# Mutating a minibinder against a Planctomycetales Hsp90 ATPase activator homologue

The target was the Activator of Hsp90 ATPase homologue 1/2-like C-terminal domain-containing protein from Planctomycetales.

Target sequence, possibly a single domain: MVAESSEEKLVLRRHYAAVPEVVFQVWTTPDSMRRWFRPSQEFTHQLIEIDLRVGGQYRVSFESPEGIVDVLTGEFLEVAPPHKLVYSWIWEEPNEHAGIETQVTVEFLEQDGGTELVLTHERFTKPDMKERHLGGWSGALDLLSESCDR

Starting minibinder: SLTAGNLSPEEKEELEIQKAIAAEKIFRLERLLREVKAIFNEARAAHGGDPEDPEVKEINAELKAVLQVFKKRFKFLRGIFFGLKEILEAN

Folding the sequences together gives this model.
Amino acid sequence: MVAESSEEKLVLRRHYAAVPEVVFQVWTTPDSMRRWFRPSQEFTHQLIEIDLRVGGQYRVSFESPEGIVDVLTGEFLEVAPPHKLVYSWIWEEPNEHAGIETQVTVEFLEQDGGTELVLTHERFTKPDMKERHLGGWSGALDLLSESCDR
Amino acid sequence: SLTAGNLSPEEKEELEIQKAIAAEKIFRLERLLREVKAIFNEARAAHGGDPEDPEVKEINAELKAVLQVFKKRFKFLRGIFFGLKEILEAN
Repeated sequence: MVAESSEEKLVLRRHYAAVPEVVFQVWTTPDSMRRWFRPSQEFTHQLIEIDLRVGGQYRVSFESPEGIVDVLTGEFLEVAPPHKLVYSWIWEEPNEHAGIETQVTVEFLEQDGGTELVLTHERFTKPDMKERHLGGWSGALDLLSESCDR
Repeated sequence: SLTAGNLSPEEKEELEIQKAIAAEKIFRLERLLREVKAIFNEARAAHGGDPEDPEVKEINAELKAVLQVFKKRFKFLRGIFFGLKEILEAN
């Protein structure tokens, strides 16, 4: 993984053997998200709801094995399959960063018969927020390989 | 809506304070849990981290017991938080 970051922005890059159409589908399909979209395999989801269109909303819960439950919500700002998504990212209470609106851009670029995924997460406003999101994204993108490298 | 409910402004303020206290207790408990897990991670690493190592198994059993205490406390605090949130949103 290659990470580039600043005070308010996180950039991660990963290569997957699957073509962009497949990676985009895995990224946006609730059943697929249950397998990859979590910090580690020990997390579960009570809720994944997605309305995949510009102006559509999504809501995802994450439950840790210790019983910590966080709920993520947001709105799709750009939906351009198979190559690009832009959506907002806001944690619900009670979360230490609740209500802070950040933005995620995901690009699914054709590379060497597979996909270079470029994830940009920006508008972090708290000192520890970016680093905690780096940890979570790193885990999720590792799990994504299980669906996208076979 | 909270702006047009049966609660006085003073009562709404008090419930908002109580909700904020519950949230802060949750955040403090989460930070403590991270510290506890870091301590257990270091202990396992000192024994090579092999899940079949008897010392690692004992450390994991101790952690499991500690995590049950955290789990009960999180459940309790979340119950308080969401109970207050529901009252505030209904009023």

All structures and outcomes here were computed rather than measured, with effects on binding inferred from the interfaces of predicted complexes.

Trial 1. R78P changed an arginine in the binder's second helix that lay against target Val69 and hydrogen-bonded to its backbone. The variant was predicted to bind far worse than the starting design, which served as the reference, meaning the best design so far. No reliable complex emerged. Proline probably both removed the hydrogen bond and disturbed the helix.

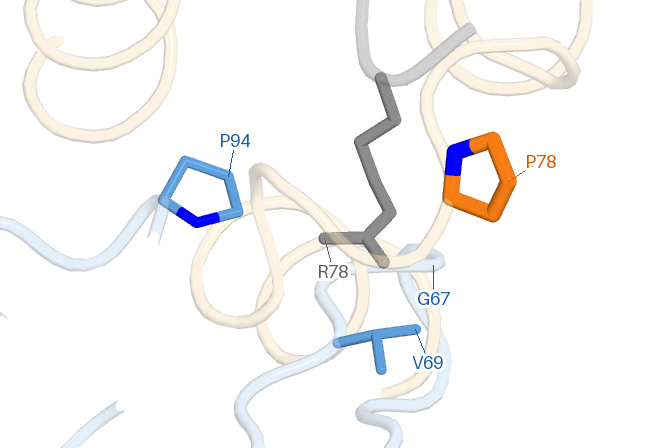
R78P overlaid on the reference pose, with the old side chain gray, the new one orange, and target Gly67, Val69 and Pro94 blue. In every panel, a dashed line is a polar contact in that particular model; the text counts only contacts that most of the models share.

Trial 2. A23L+I26Y+E30P+R78Q altered both helices. Binder Ala23 had grazed target Pro94 and Ile26 had rested on it, while Glu30 met target Ile68 and Arg78 held target Val69. Predicted affinity was much lower, and the binder could not be placed with confidence. A proline within a helix was a plausible cause, although the mutations were not separated.

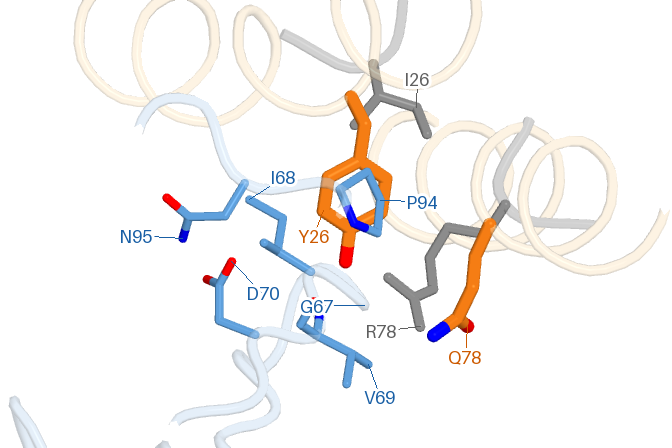
R78Q and I26Y overlaid on the reference pose, near target Ile68, Val69 and Pro94.

Trial 3. E30Q+F74D replaced binder residues that both leaned on target Ile68, with Glu30 also near the like charge of target Asp70. The pair underperformed in silico and gave no dependable binding arrangement. Putting aspartate beside a hydrophobic isoleucine may have cost more than neutralizing the glutamate could repay.

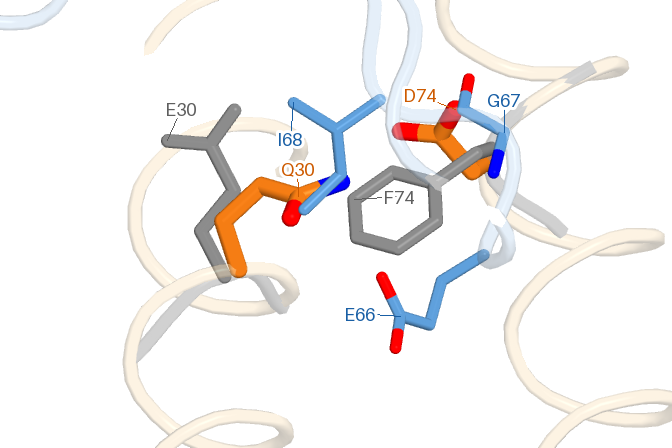
E30Q and F74D on the reference pose, beside target Glu66, Gly67 and Ile68.

Trial 4. K19H+A23S+L33A+F82N changed binder Lys19 and Ala23, which brushed target Glu93 and Pro94 respectively, and Leu33 and Phe82, which sat against target Glu66 and Pro94. This design was predicted to bind far worse, and its placement was uncertain. Losing the large nonpolar side chains at 33 and 82 was one possible explanation.

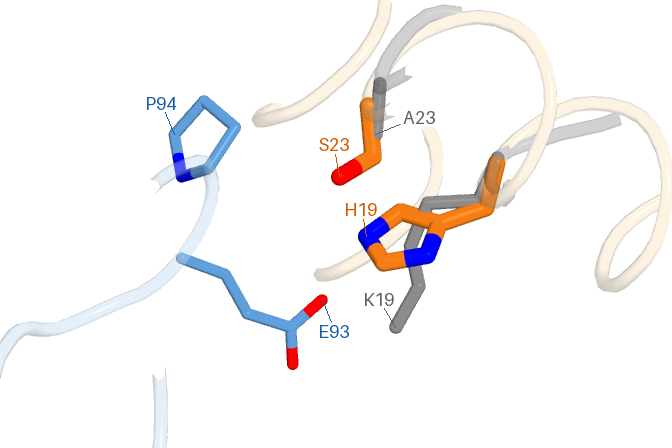
A23S and K19H superimposed on the reference pose, with target Glu93 and Pro94.

Trial 5. F81L+F82M exchanged neighboring binder rings that covered target Pro94, with Phe81 also reaching target Glu93. The variant underperformed badly in silico, leaving no trustworthy complex to inspect. Aromatic faces stack well against proline, so hydrophobicity alone may not have been enough here.

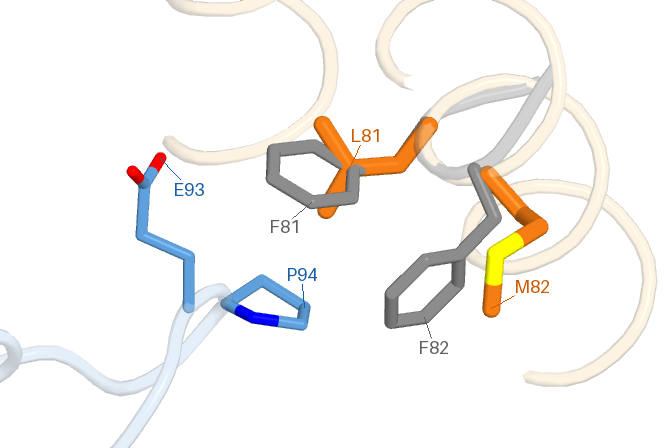
F81L and F82M on the reference pose, next to target Glu93 and Pro94.

Trial 6. I26V+L33E shortened the binder isoleucine touching target Pro94 and put an acid in place of the leucine touching target Glu66. Predicted affinity was far lower, and no convincing pose was found. Repulsion from Glu66 seemed likely, though reduced coverage of Pro94 could also have contributed.

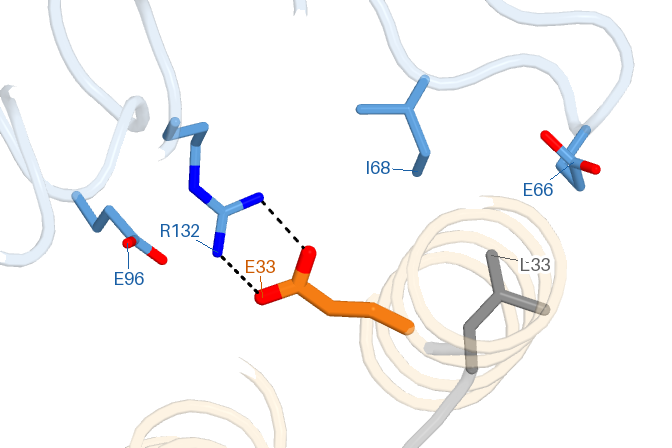
L33E with target Glu66, Ile68, Glu96 and Arg132.

Trial 7. K71L replaced a second-helix lysine that lay along target Glu66. The mutant was predicted to bind much worse and had no well-defined position on the target. Leucine kept some hydrocarbon bulk, suggesting that lysine's reach or positive charge mattered beside this acidic loop.

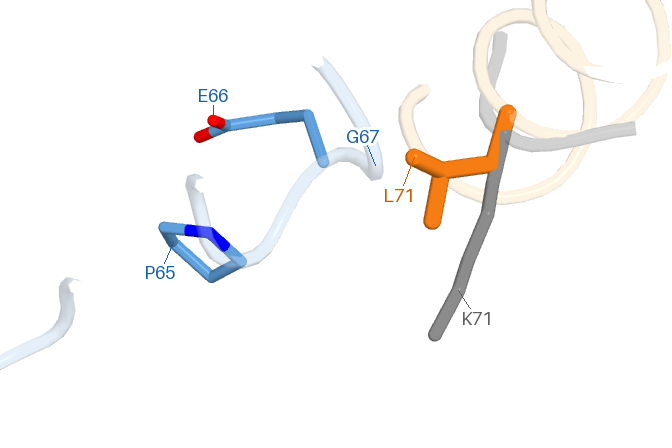
K71L overlaid on the reference pose, by target Pro65, Glu66 and Gly67.

Trial 8. F27N changed a first-helix phenylalanine that spread across the target loop residues Pro94, Asn95 and Glu96. It outperformed the starting design in silico and became the reference. Binder Asn27 hydrogen-bonded to the Pro94 backbone and still touched Glu96. Elsewhere, binder Arg34 came against target Arg132, and Arg78 lost its hydrogen bond to target Val69. An amide can satisfy an exposed backbone carbonyl as a phenyl ring cannot, which probably explained the gain.

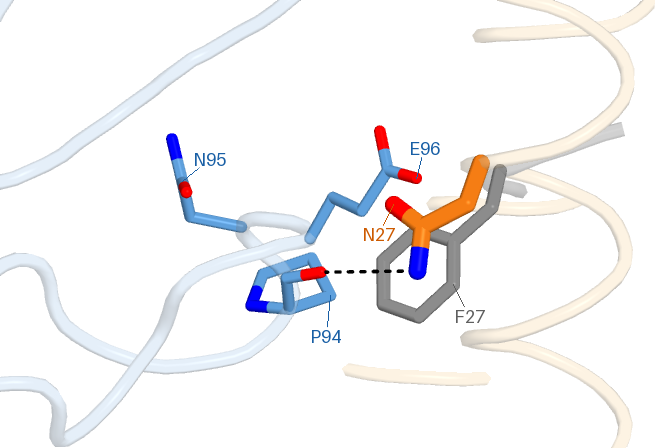
F27N beside target Pro94, Asn95 and Glu96.

Trial 9. L33F+R78K enlarged the binder residue next to target Glu66 and exchanged the arginine on target Val69 for another base. Against the new reference, predicted affinity was far lower. The complex was too uncertain to reveal new contacts. Each mutation preserved broad chemical character, so side-chain shape probably mattered at one or both sites.

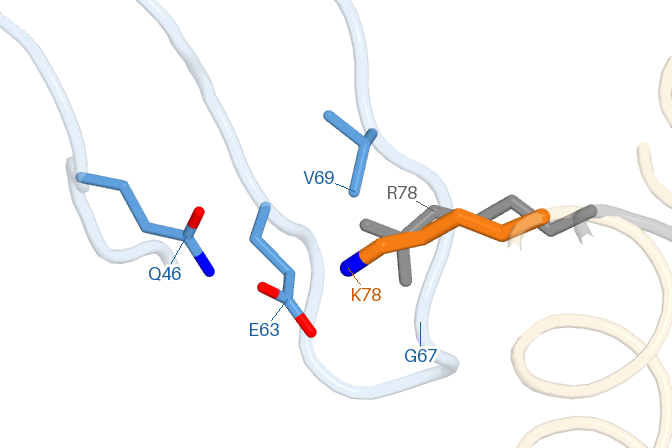
R78K with target Gln46, Glu63, Gly67 and Val69.

Trial 10. E30K+R73K reversed the charge of binder Glu30, which touched target Ile68 close to Asp70, and changed binder Arg73, which had no consistent target contact. The variant was predicted to bind better, and both mutations were carried forward. Lys30 stayed against Ile68 and formed salt bridges with target Asp70 and Glu96, while Lys73 remained unengaged. Binder Arg31 gave up its bridge to Glu96, and Phe82 reached target Val69. Turning repulsion into attraction was the likely benefit, although E30K was not tested alone.

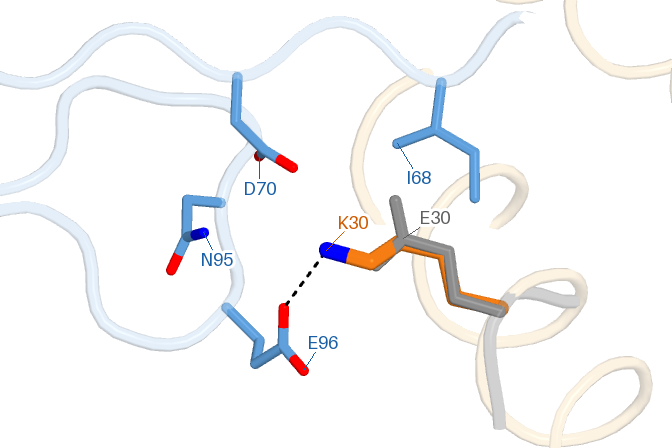
E30K among target Ile68, Asp70, Asn95 and Glu96.

Trial 11. A23L enlarged a binder alanine that by now sat against target Pro94. The design underperformed the reference by a wide margin in silico. Leu23 still touched Pro94, but binder Asn27 lost its hydrogen bond there and its contact with target Glu96, and binder Lys30 lost its bridge to target Asp70. The added bulk may have nudged the first helix away from these partners.

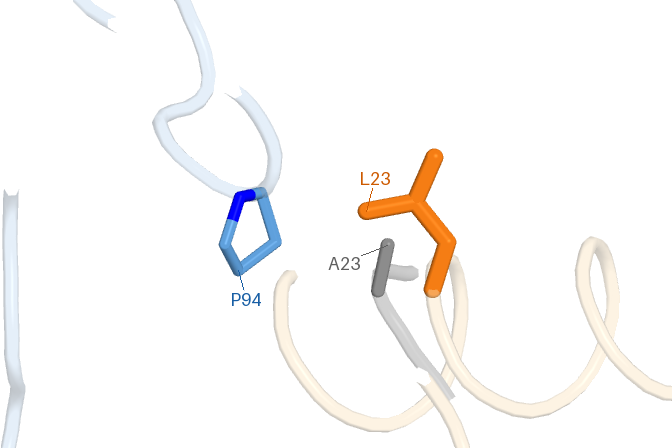
A23L next to target Pro94.

Trial 12. A23Y+K37Y+L67K+R78T changed binder Ala23 on target Pro94, Lys37 in a salt bridge with target Glu66, and Leu67 at that glutamate's edge. It also replaced binder Arg78, which now bridged to target Glu63, hydrogen-bonded to the Gly67 backbone and touched Val69. Predicted affinity was lower. Tyr23 met target Glu93 and Pro94, Tyr37 hydrogen-bonded to Glu66, Lys67 rested against Glu66, and Thr78 retained only Val69. Binder Phe74 gained target Gly67, while Asn27 again left target Glu96. The forfeited salt bridges may have outweighed the added packing.

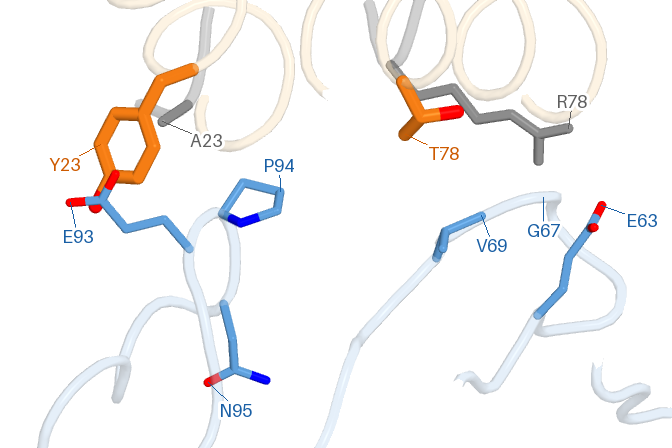
R78T and A23Y with target Glu63, Gly67, Val69, Glu93 and Pro94.

Trial 13. E16K+N41D+L67A+R78Y changed binder Glu16 and Asn41, neither in lasting contact with the target, Leu67, which skimmed target Glu66, and Arg78, which engaged target Glu63, Gly67 and Val69. Predicted affinity was higher, and this design became the reference. Tyr78 lay across target Ile68, Val69 and Pro94 and hydrogen-bonded to the Val69 backbone. Binder Ala67 settled against Glu66, Lys71 made a backbone-to-backbone hydrogen bond with that glutamate, and both Lys71 and Phe74 reached target Gly67. Binder Ala23 and Phe82 left Pro94, and Asn27 left target Glu96. Tyrosine may have tied the two target loops together while alanine allowed a closer approach, but no mutation was isolated.

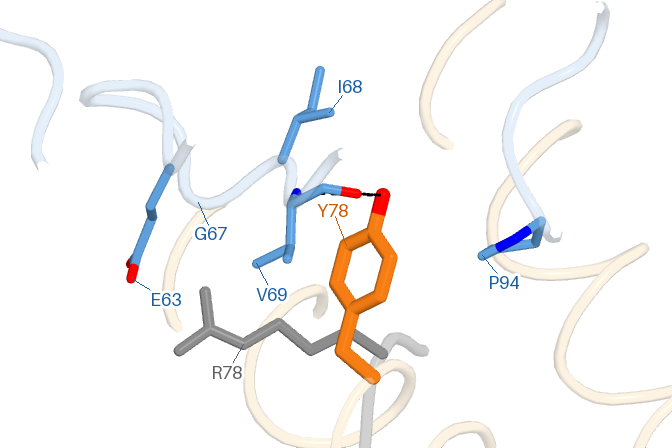
R78Y with target Glu63, Gly67, Ile68, Val69 and Pro94.

Trial 14. K71T replaced the binder lysine that touched target Glu66 and Gly67 and shared a backbone hydrogen bond with Glu66. The mutant was predicted to bind far worse. The binder shifted, leaving Thr71 only grazing target Glu93, and binder Ala67 and Phe74 lost Glu66 and Gly67 respectively. Even a backbone bond can depend on the side chain, and short, branched threonine probably failed to hold this stretch of helix against the loop.

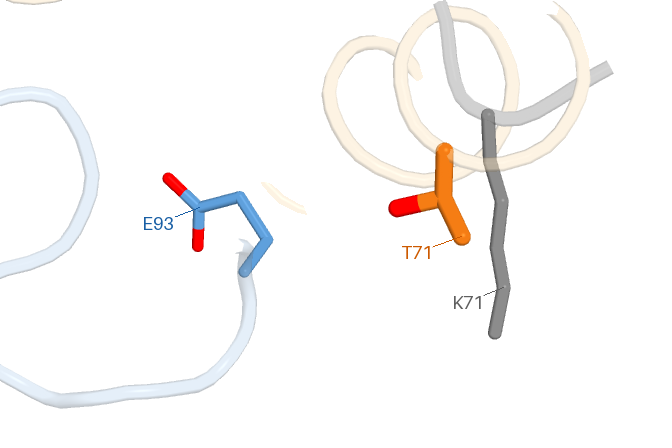
K71T near target Glu93, with the earlier binder laid onto the new pose.

Trial 15. L33V trimmed the binder leucine resting on target Glu66. In silico it underperformed severely, with no credible pose. Valine has less reach and is less suited to helices. Together with the earlier variants carrying alanine, glutamate or phenylalanine here, this suggested a need for leucine's particular shape, though only valine was tested alone.

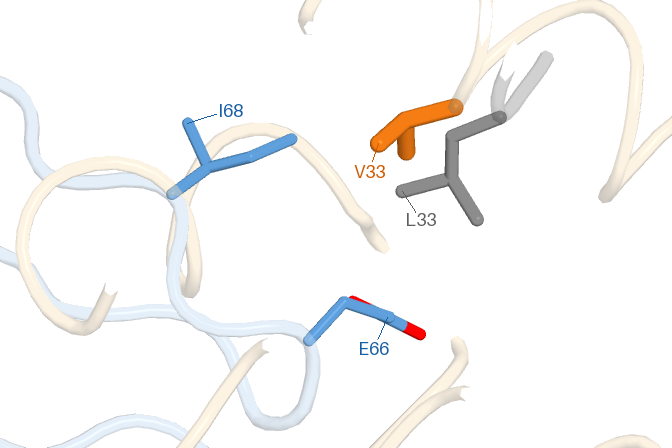
L33V superimposed on the reference pose, beside target Glu66 and Ile68.

Trial 16. F74G+K85H removed the binder ring covering target Gly67 and Ile68 and replaced a lysine near the like charge of target Arg59. Predicted affinity was much lower. Neither new residue kept up a contact with the target. Lost packing and glycine's flexibility in a helix probably overwhelmed any relief of repulsion.

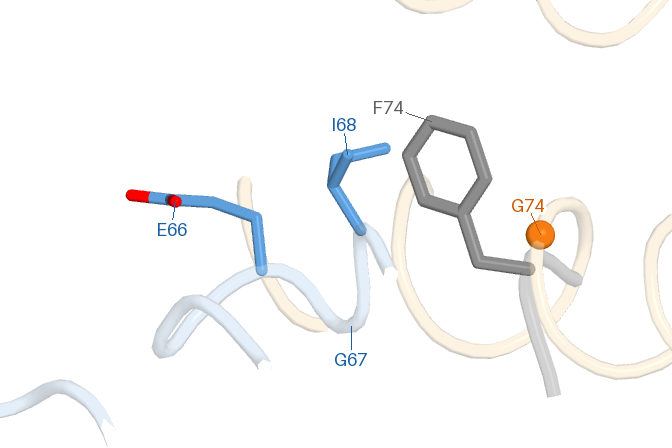
F74G with target Glu66, Gly67 and Ile68.

Trial 17. K71W put a large aromatic group where binder Lys71 met target Glu66 and Gly67. The variant was predicted to bind far worse, and its docking was unresolved. With leucine and threonine also disfavored, the site appeared to suit a slender, flexible, positively charged side chain.

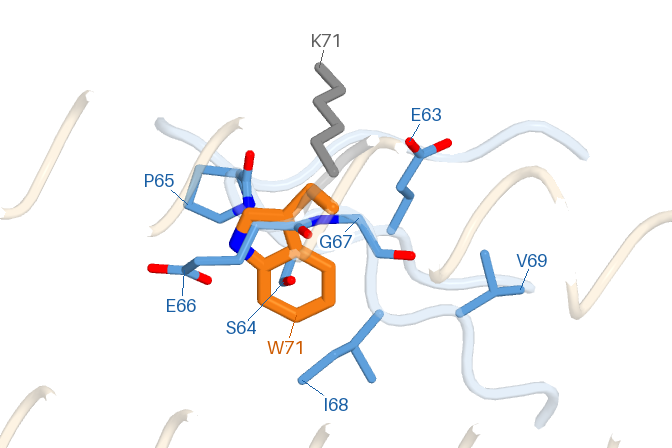
K71W overlaid on the reference pose, along target Glu63 through Val69.

Trial 18. F74Q substituted a polar amide for the binder ring on target Gly67 and Ile68. It underperformed the reference in silico. Gln74 kept Gly67 but no longer touched Ile68. As the aspartate and glycine variants had hinted, this position probably needed a broad nonpolar surface for the isoleucine.

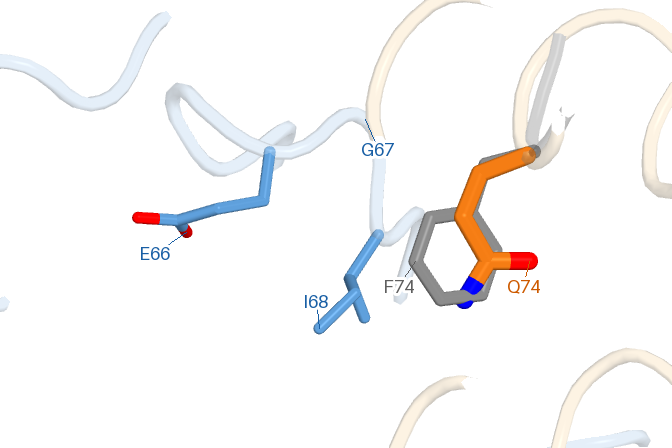
F74Q beside target Glu66, Gly67 and Ile68.

The best design overall came from trial 13. It carried E16K+F27N+E30K+N41D+L67A+R73K+R78Y, had a confidently modelled interface, and was predicted to bind far better than the starting design.

Final sequence: SLTAGNLSPEEKEELKIQKAIAAEKINRLKRLLREVKAIFDEARAAHGGDPEDPEVKEINAELKAVAQVFKKKFKFLYGIFFGLKEILEAN

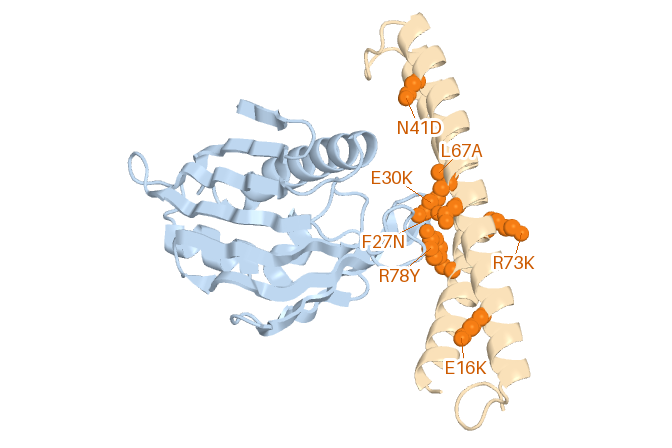
The whole final complex, with the target pale blue, the binder pale orange, and side chains that differ from the start as orange spheres.

The predictions favored a binder that covered two neighboring target stretches, Glu66 to Asp70 and Glu93 to Glu96, offering positive charge to their acids, hydrogen bonds to their backbones and nonpolar surface to Ile68, Val69 and Pro94. On the binder's first helix, that meant a small amide at 27 for the Pro94 backbone and lysine at 30 to cross Ile68 and pair with Asp70 and Glu96. Binder Ile26 covered Pro94, Leu33 and Lys37 held Glu66, and Arg34 bridged to Glu96.

On the second helix, the predictions favored lysine at 71 beside target Glu66, phenylalanine at 74 over target Gly67 and Ile68, and keeping the aromatic pair at 81 and 82 against target Glu93, Pro94 and Val69. Tyrosine at 78, spanning both stretches, and alanine at 67 were supported only as part of a combination.

They disfavored leucine at binder position 23, valine at 33, every replacement tried for Lys71, and loss of the ring at 74. Combined mutations also argued against proline or glycine in the contacting helices and acids near target Glu66 or Ile68. Like charges remained between binder Arg34 and target Arg132 and between binder Lys85 and target Arg59, and no trial isolated the effect of relieving either.